# Reading an Interface: A Three-Helix Minibinder on Hydroxymethylglutaryl-CoA Reductase

The target is hydroxymethylglutaryl-CoA reductase from an Anaerolineae bacterium, possibly only one domain of it. The surface the binder covered was mostly greasy: a short stretch of helix flanked by several loops, with one lysine offering positive charge. Structures and outcomes alike were computed, not measured: each swap's effect was inferred from how a structure prediction model judged the interface.

Target sequence: MSAVPSFLLKKLYLKGSLRNTERGFEFRIKNTLAPGTIVGLASLRVDGREVPLEVVTVAWEGGEARAAEVSPESPLSFGLNVEATLRVEGEQLPAGAHQISLTVVTKEVGKLTIPIADSV

Starting binder, the first current lead: GFTPEEIEMMEDLLGLRRYLRYLRRYARYDPRIRRLYRVIRFIYRRLKRIYYRKYRNVPALRALFRLLRGD

On the target, the patch comprised helix residues Phe7, Leu8 and Lys11, and loop residues Ala3 to Pro5, Thr32 to Pro35, Leu80, Glu108 and Val109, with Asn81 on a strand at the edge. Binder helices 1 and 2 made the contacts; helix 3 stayed away.

## Helix 2 at the target's loop edges

The first mutant combined Glu6 to Gln, Met9 to Ala, Arg46 to Asn and Ala63 to Arg. Only Arg46 had touched the target, hydrogen-bonding to the backbone of Thr32 and lying against Leu80. For binding to the target, the set was predicted to be neutral, so the lead stayed. Asn46 kept only light contact with the target's Thr32, Leu33 and Leu80, probably because it is shorter; that loss seemed tolerable here.

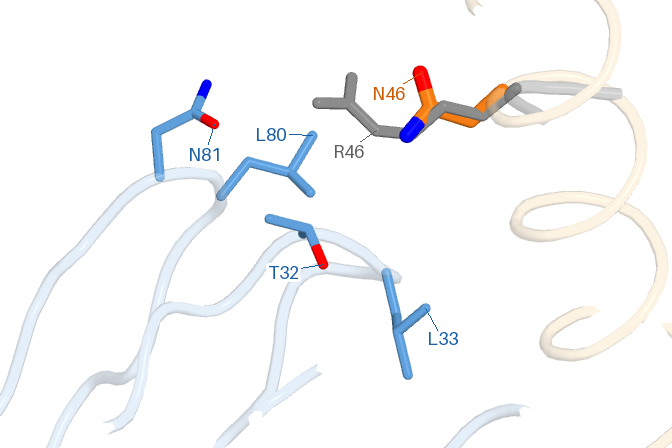
Arg46 to Asn, with the old side chain in gray, the new one in orange and the target's Thr32, Leu33, Leu80 and Asn81 in blue. Only one of the repeated predictions is pictured each time, with dashes for its possible hydrogen bonds; the description keeps to bonds found in a majority of the models.

The next mutant paired Arg35 to Tyr with Arg46 to Trp. Arg35 had hydrogen-bonded to the backbone of the target's Glu108 and rested on that residue; Arg46 had its Thr32 and Leu80 contacts. Relative to the current lead, the pair was predicted to weaken the association greatly, and it was dropped. The model could not place the new side chains reliably. Losing Arg35's hydrogen bond may have contributed.

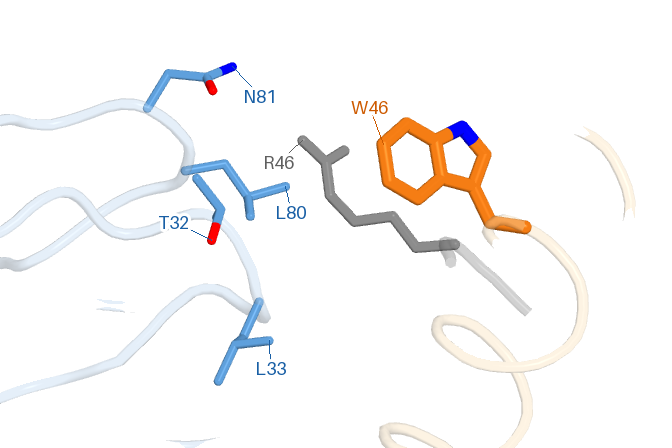
Arg46 to Trp beside the target's Thr32, Leu33, Leu80 and Asn81.

## The target's N-terminal loop and helix

Tyr19 to His came with Ile40 to Trp. Tyr19 had hydrogen-bonded to the backbone of the target's Ala3 and covered Pro5, while Ile40 sat on Val4. This entry was a large predicted regression from the current lead, which remained in place. Yet His19 kept the hydrogen bond and also met Ala3, and Trp40 reached both Val4 and Pro5. Binder Asp12 gained Leu8 as Ile43 lost it. The contacts explain little of so large a fall; Trp's bulk may have disturbed the fit.

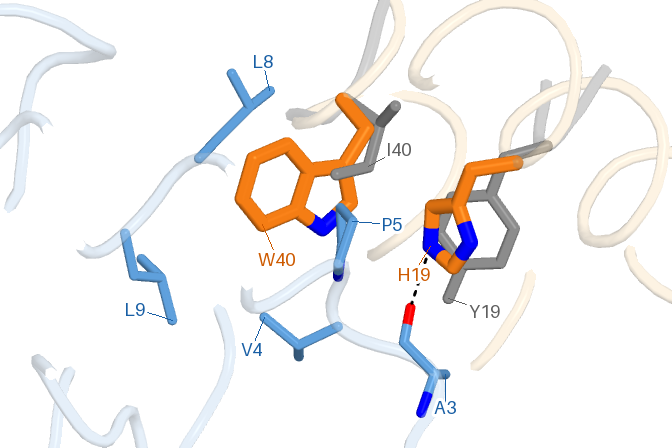
Tyr19 to His and Ile40 to Trp near the target's Ala3, Val4, Pro5, Leu8 and Leu9.

Asp12 to His was then joined with Leu36 to Trp. Asp12 had formed a salt bridge with the target's Lys11 and touched Phe7; Leu36 had nestled against Ala3. With this pair, the binder was predicted to bind the target far less avidly, and the lead held. Neither new side chain had a dependable position. Losing Asp12's negative charge opposite Lys11 is one likely cause.

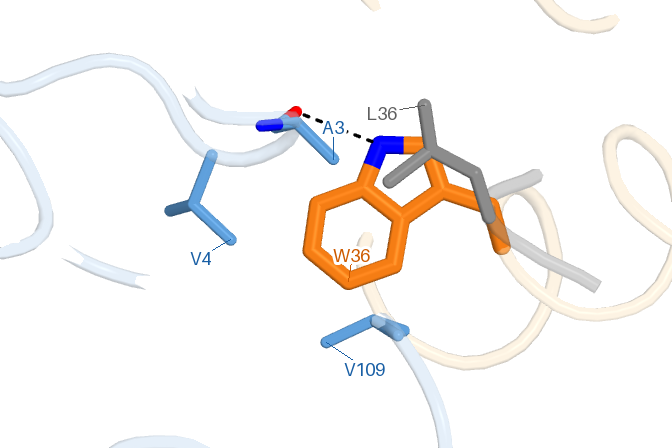
Leu36 to Trp beside the target's Ala3, Val4 and Val109.

Four swaps followed together: Glu8 to Asn, Leu16 to Glu, Arg35 to Ser and Phe42 to Leu. Glu8 had paired with the target's Lys11, Leu16 had covered Phe7 and Leu8, Arg35 had held Glu108, and Phe42 had filled the space by Ala34, Pro35 and Leu80. With the current lead as the baseline, the set sharply lowered predicted affinity and was set aside. Its pose was unreliable. A charged Glu16 facing Phe7 and Leu8 probably hurt, though the others may share the blame.

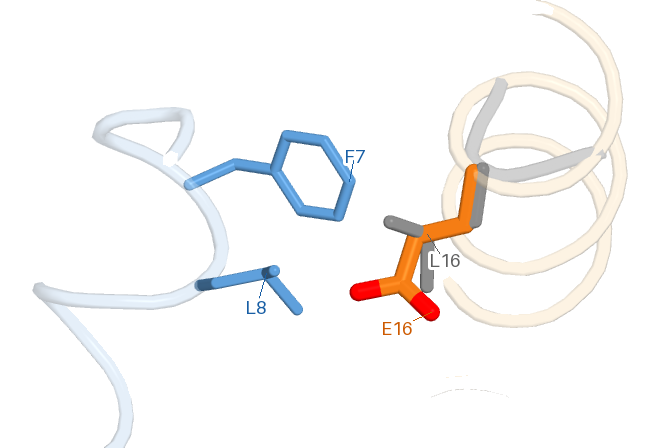
Leu16 to Glu, laid onto the earlier design's pose, with the target's Phe7 and Leu8.

## The hydrophobic middle of helix 2

Another mutant carried Phe42 to Trp, Ile43 to Phe, Arg46 to Tyr and Leu47 to Trp. Phe42 and Arg46 had the contacts already described; Ile43 had sat among the target's Leu8, Leu33 and Ala34, and Leu47 had only grazed Leu8. For binding to the target, this set was predicted to be strongly detrimental, leaving the lead unchanged. No trustworthy arrangement emerged. Added bulk at three nearby positions may have overcrowded the patch.

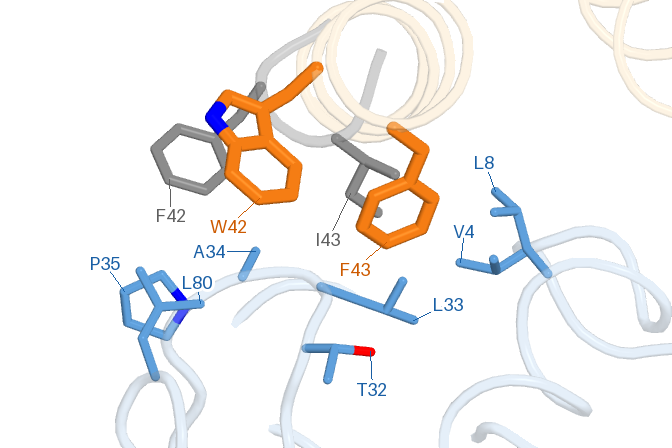
Phe42 to Trp and Ile43 to Phe near the target's Val4, Leu8, Thr32, Leu33, Ala34, Pro35 and Leu80.

Asp12 to Ser, Tyr19 to Trp, Ile40 to Arg and Ile43 to Trp were tried next. They replaced the Lys11 salt bridge, the Ala3 hydrogen bond, and the hydrophobic contacts to the target's Val4 and to its Leu8, Leu33 and Ala34. Relative to the current lead, the mutant was predicted to associate much more weakly, so nothing carried forward. The new contacts could not be read with confidence. Placing a charged Arg40 by Val4 was one plausible problem.

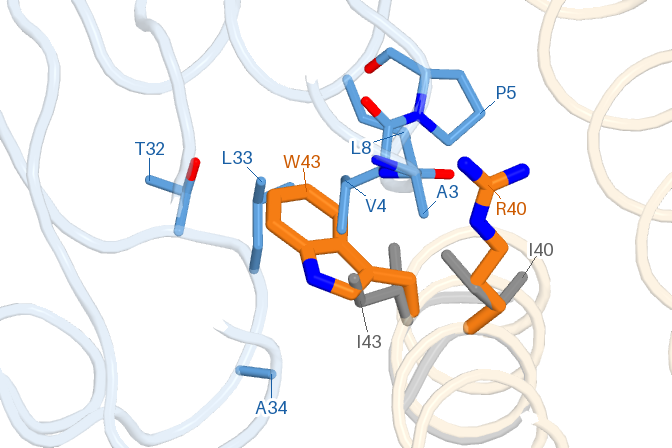
Ile40 to Arg and Ile43 to Trp, laid onto the earlier design's pose, with the target's Ala3, Val4, Pro5, Leu8, Thr32, Leu33 and Ala34.

The following set was Val39 to Ser, Phe42 to Ile, Ile43 to Glu and Arg46 to Trp. Val39 had covered the target's Val109; the other three had made the contacts given above. It was, by prediction, a large regression from the current lead, which stayed. Again the pose was too uncertain to interpret. Glu43's charge was poorly suited to the greasy Leu8, Leu33 and Ala34, a likely contributor.

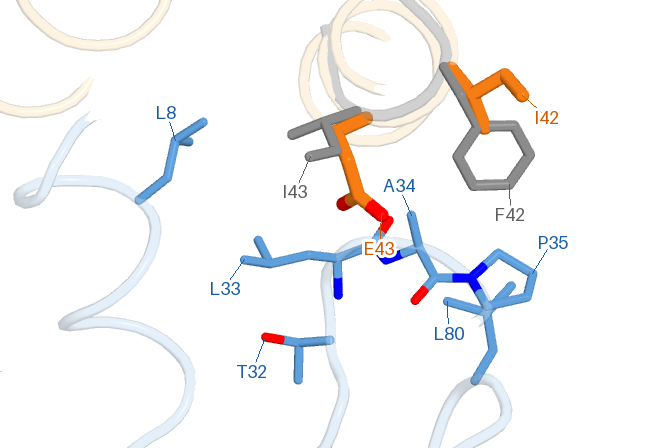
Phe42 to Ile and Ile43 to Glu, laid onto the earlier design's pose, with the target's Leu8, Thr32, Leu33, Ala34, Pro35 and Leu80.

## Positions 39 and 40, and their neighbors

Met9 to Ala, Ala27 to Val, Val39 to Phe and Ile40 to Met made up the next mutant. Residues 9 and 27 had no steady target contact; Val39 had met Val109, and Ile40 had met Val4. With these swaps, the binder was predicted to bind the target more avidly, and all four entered the new current lead. Phe39 now reached the target's Val4, Ala34, Glu108 and Val109, and Met40 touched Val4 and Pro5, although Leu16 lost Phe7. Wider hydrophobic contact may explain the gain, but the set does not show which swap mattered.

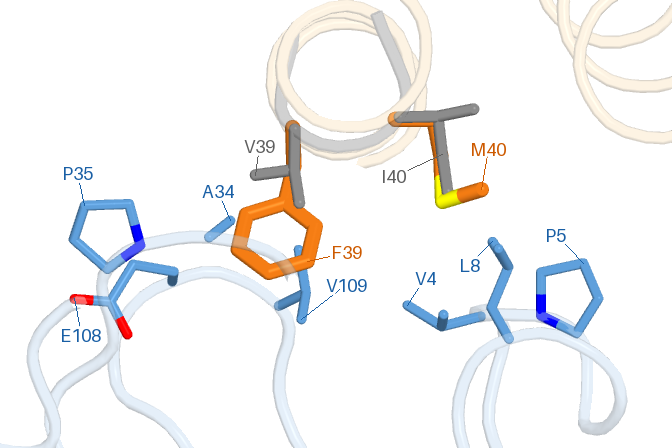
Val39 to Phe and Ile40 to Met near the target's Val4, Pro5, Leu8, Ala34, Pro35, Glu108 and Val109.

Glu8 to Tyr and Tyr19 to Gly were added to this lead, replacing the salt bridge with the target's Lys11 and the contacts with Ala3 and Pro5. Together they plainly lowered predicted affinity, and the lead stood. Neither new residue held a steady contact, and Ile43 lost Leu8. Glycine's lack of a side chain probably accounts for the empty space at position 19.

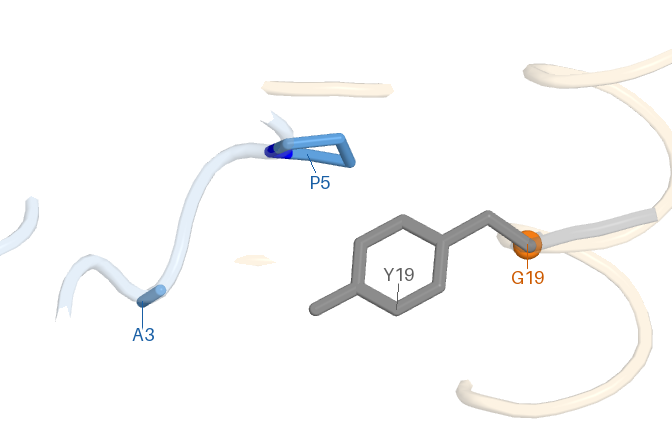
Tyr19 to Gly beside the target's Ala3 and Pro5.

Arg35 to Glu came with Tyr51 to Met. In this lead, Arg35 hydrogen-bonded to the backbone of the target's Glu108, and Tyr51 just brushed Lys11. For binding to the target, the pair was predicted to be detrimental, so it was not kept. Glu35 made only slight contact with Glu108, and Met51 made none. Two negative charges close together probably repelled each other.

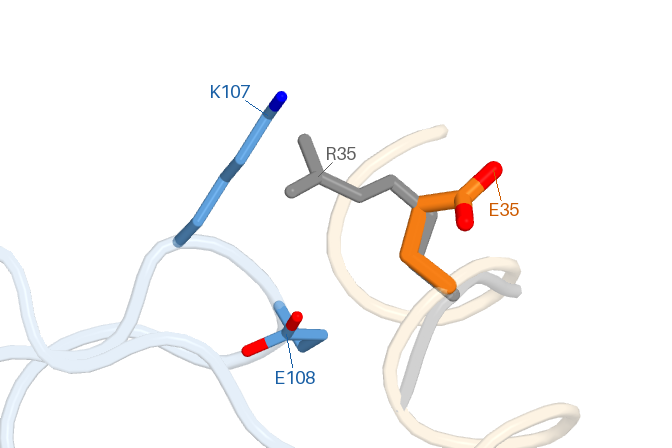
Arg35 to Glu beside the target's Lys107 and Glu108.

Phe39 to Val was combined with Lys54 to Phe, Asn57 to Asp and Ala63 to Arg. Phe39 had its broad contacts; the other three touched nothing steadily before or after. Relative to the current lead, the set was predicted to leave the association unaltered, and the lead remained. Val39 kept the target's Val109 alone, and Met40 lost Pro5. Val's hydrophobic character may have been enough.

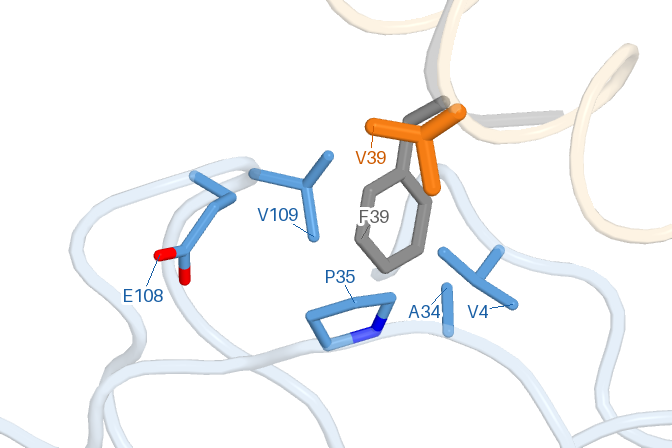
Phe39 to Val near the target's Val4, Ala34, Pro35, Glu108 and Val109.

## Where helix 1 meets the patch, and position 39 again

Leu16 to Phe was paired with Phe39 to Met. Leu16 had rested on the target's Leu8, and Phe39 on Val4, Ala34, Glu108 and Val109. This entry was a large predicted regression from the current lead, which was retained. Without a reliable pose, the contacts cannot say why; Phe16's extra bulk is one possibility.

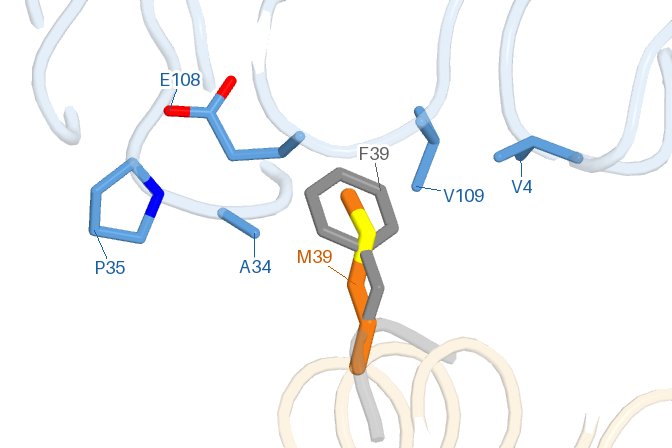
Phe39 to Met near the target's Val4, Ala34, Pro35, Glu108 and Val109.

Glu8 to Gln and Leu16 to Ile altered the Lys11 salt bridge and the Leu8 contact. With them, the binder was predicted to bind the target just as before, and the lead was kept. Gln8 only skimmed Lys11, while Ile16 met both Phe7 and Leu8 and Met40 gained Leu8. Ile's similar size and greasiness probably suited position 16.

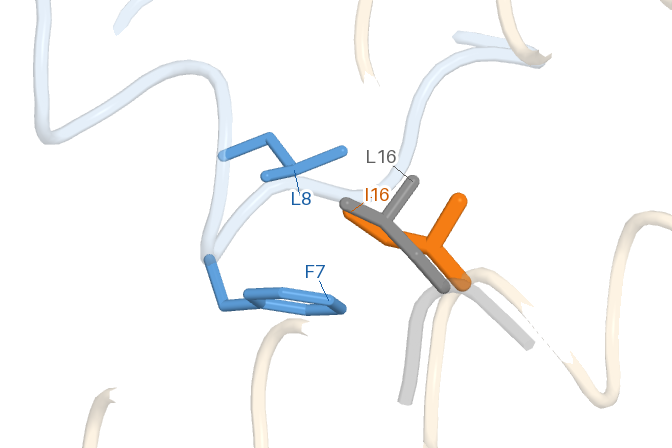
Leu16 to Ile beside the target's Phe7 and Leu8.

Val27 to Ala, away from the target, joined Phe39 to Val at the broad contact site. Against the current lead, the pair kept predicted affinity at baseline and was not adopted. Val39 again held only the target's Val109, and Met40 lost Pro5. Phe39's wider reach therefore may not, by itself, explain the earlier gain.

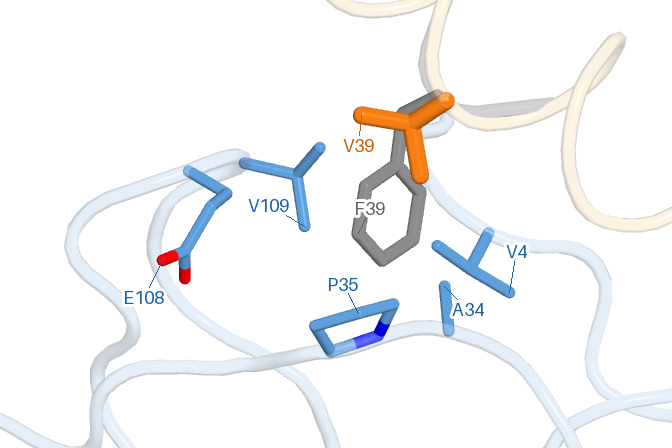
Phe39 to Val, from the mutant with Val27 to Ala, near the target's Val4, Ala34, Pro35, Glu108 and Val109.

Phe39 to Leu accompanied Arg46 to Gln, changing the broad contact and the Thr32 hydrogen bond. For binding to the target, the pair was predicted to be detrimental, and the lead stayed. Leu39 kept the target's Val109, Gln46 lightly met Leu33 and Leu80, and Met40 lost Pro5. Since Val39 and Asn46 were each tolerated in other sets, the joint loss of contact may matter more than either part.

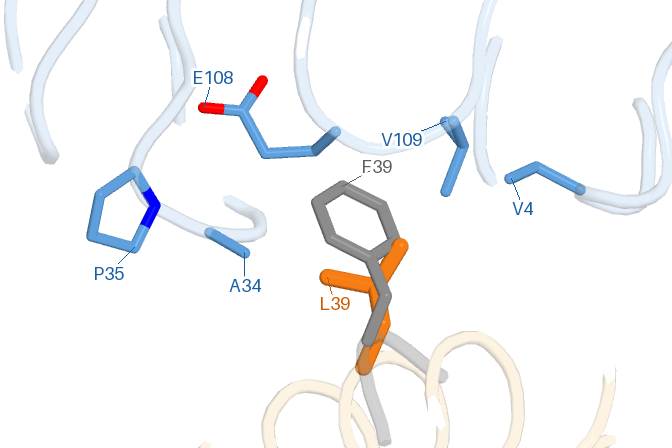
Phe39 to Leu near the target's Val4, Ala34, Pro35, Glu108 and Val109.

Tyr19 to His, Phe39 to Gln, Phe42 to Met and Arg46 to Leu changed four contact residues at once: those at Ala3 and Pro5, at the Val4 to Val109 span, at Ala34, Pro35 and Leu80, and at Thr32 and Leu80. Relative to the current lead, the mutant was predicted to associate far more weakly, and it was discarded. The pose was unreliable. Polar Gln39 among hydrophobic target residues was a plausible weakness.

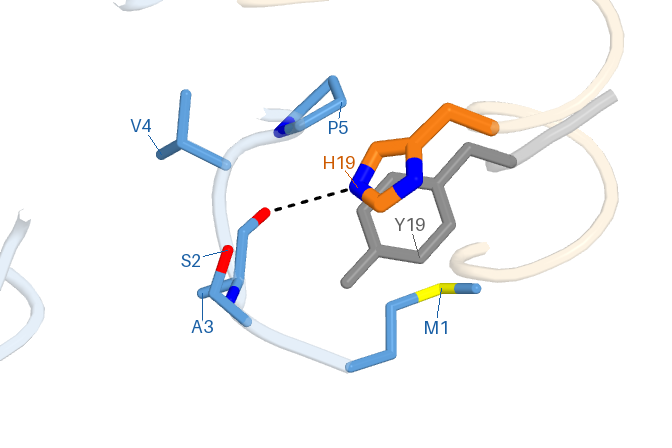
Tyr19 to His near the target's Met1, Ser2, Ala3, Val4 and Pro5.

Ile7 to Arg, Gly15 to Arg, Met40 to Ile and Val58 to Asn came next. Met40 had touched the target's Val4 and Pro5, Gly15 had skirted Phe7, and the other two had no steady contact. By prediction, this entry showed no change from the current lead, which stayed. Arg15 now rested on Phe7, Leu16 regained Phe7, and Ile40 kept only Val4. Those added contacts may have offset the loss of Pro5.

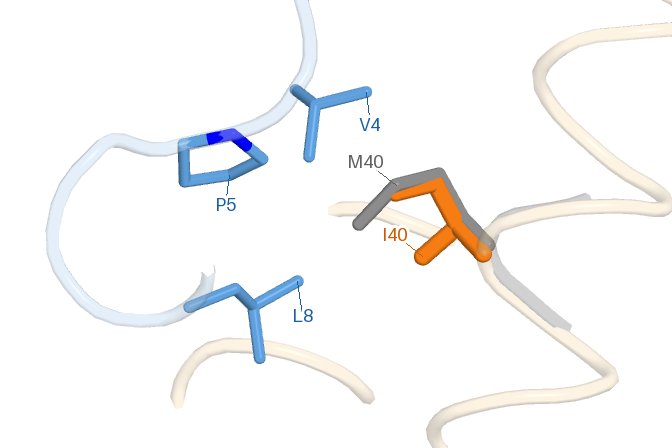
Met40 to Ile near the target's Val4, Pro5 and Leu8.

## Position 47 over the target helix

Asp30 to Ser, in a loop off the interface, was combined with Leu47 to Phe, where Leu47 had barely met the target's Leu8. With this pair, the binder was predicted to bind the target more avidly, and both swaps were carried into the lead. Phe47 lay against Leu8, Lys11 and Leu33; Ser30 made no steady contact. Phe's larger hydrophobic surface probably helped, although the swaps were not separated.

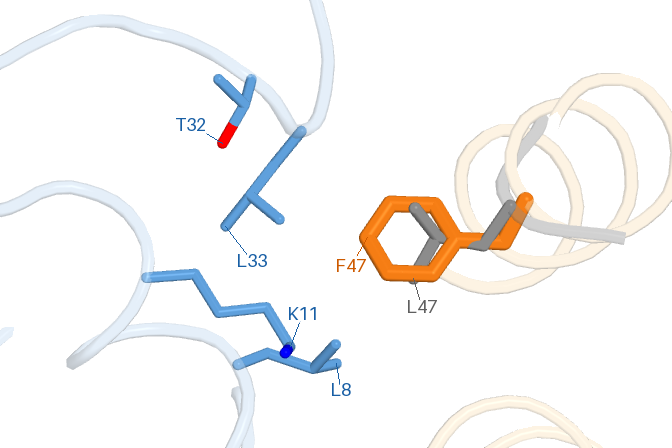
Leu47 to Phe near the target's Leu8, Lys11, Thr32 and Leu33.

This last lead was the best overall, with a confidently modelled interface and a predicted large improvement over the start.

Final binder: GFTPEEIEAMEDLLGLRRYLRYLRRYVRYSPRIRRLYRFMRFIYRRFKRIYYRKYRNVPALRALFRLLRGD

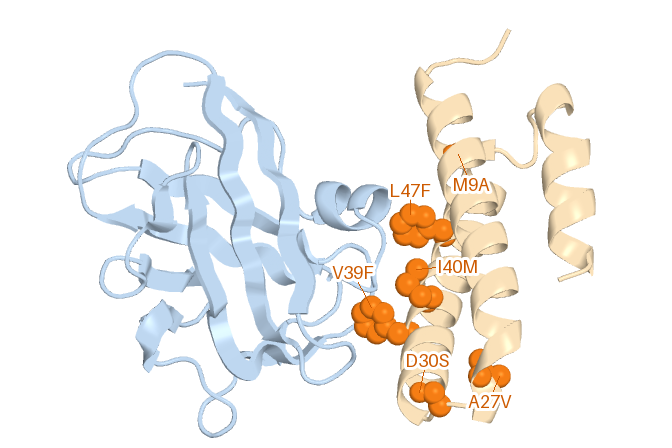
The whole final complex, with the target in pale blue, the binder in pale orange and the side chains that differ from the start as orange spheres.

## What this target wants from a binder

The predictions favor a hydrophobic helix 2 framed by a few polar anchors. Phe42 and Ile43 cover the target's Leu8, Leu33, Ala34, Pro35 and Leu80; every replacement there appeared in a losing set, though never alone. Leu36 suits Ala3. Position 40 accepted Ile or Met, while Trp and Arg came in losing sets. Position 39 accepted Phe or Val; Ser and Gln, and also Leu and Met, fell in losing sets, so greasiness alone is no guarantee. Phe47 is favored over Leu8 and Leu33, but Trp47 arrived in a losing set.

On helix 1, the predictions favor Asp12 opposite Lys11, Leu or Ile at position 16, and Tyr19 at Ala3 and Pro5. Glu8 also pairs with Lys11, yet Gln8 was tolerated. Arg35 suits the Glu108 edge, where an acid is best avoided. Arg46 suits Thr32 and Leu80, though Asn46 once passed without cost.

The main things to avoid are charge facing the greasy patch and several bulky swaps at once. Because every swap was tested in company, each lesson remains a lead for single-swap tests, not a settled rule.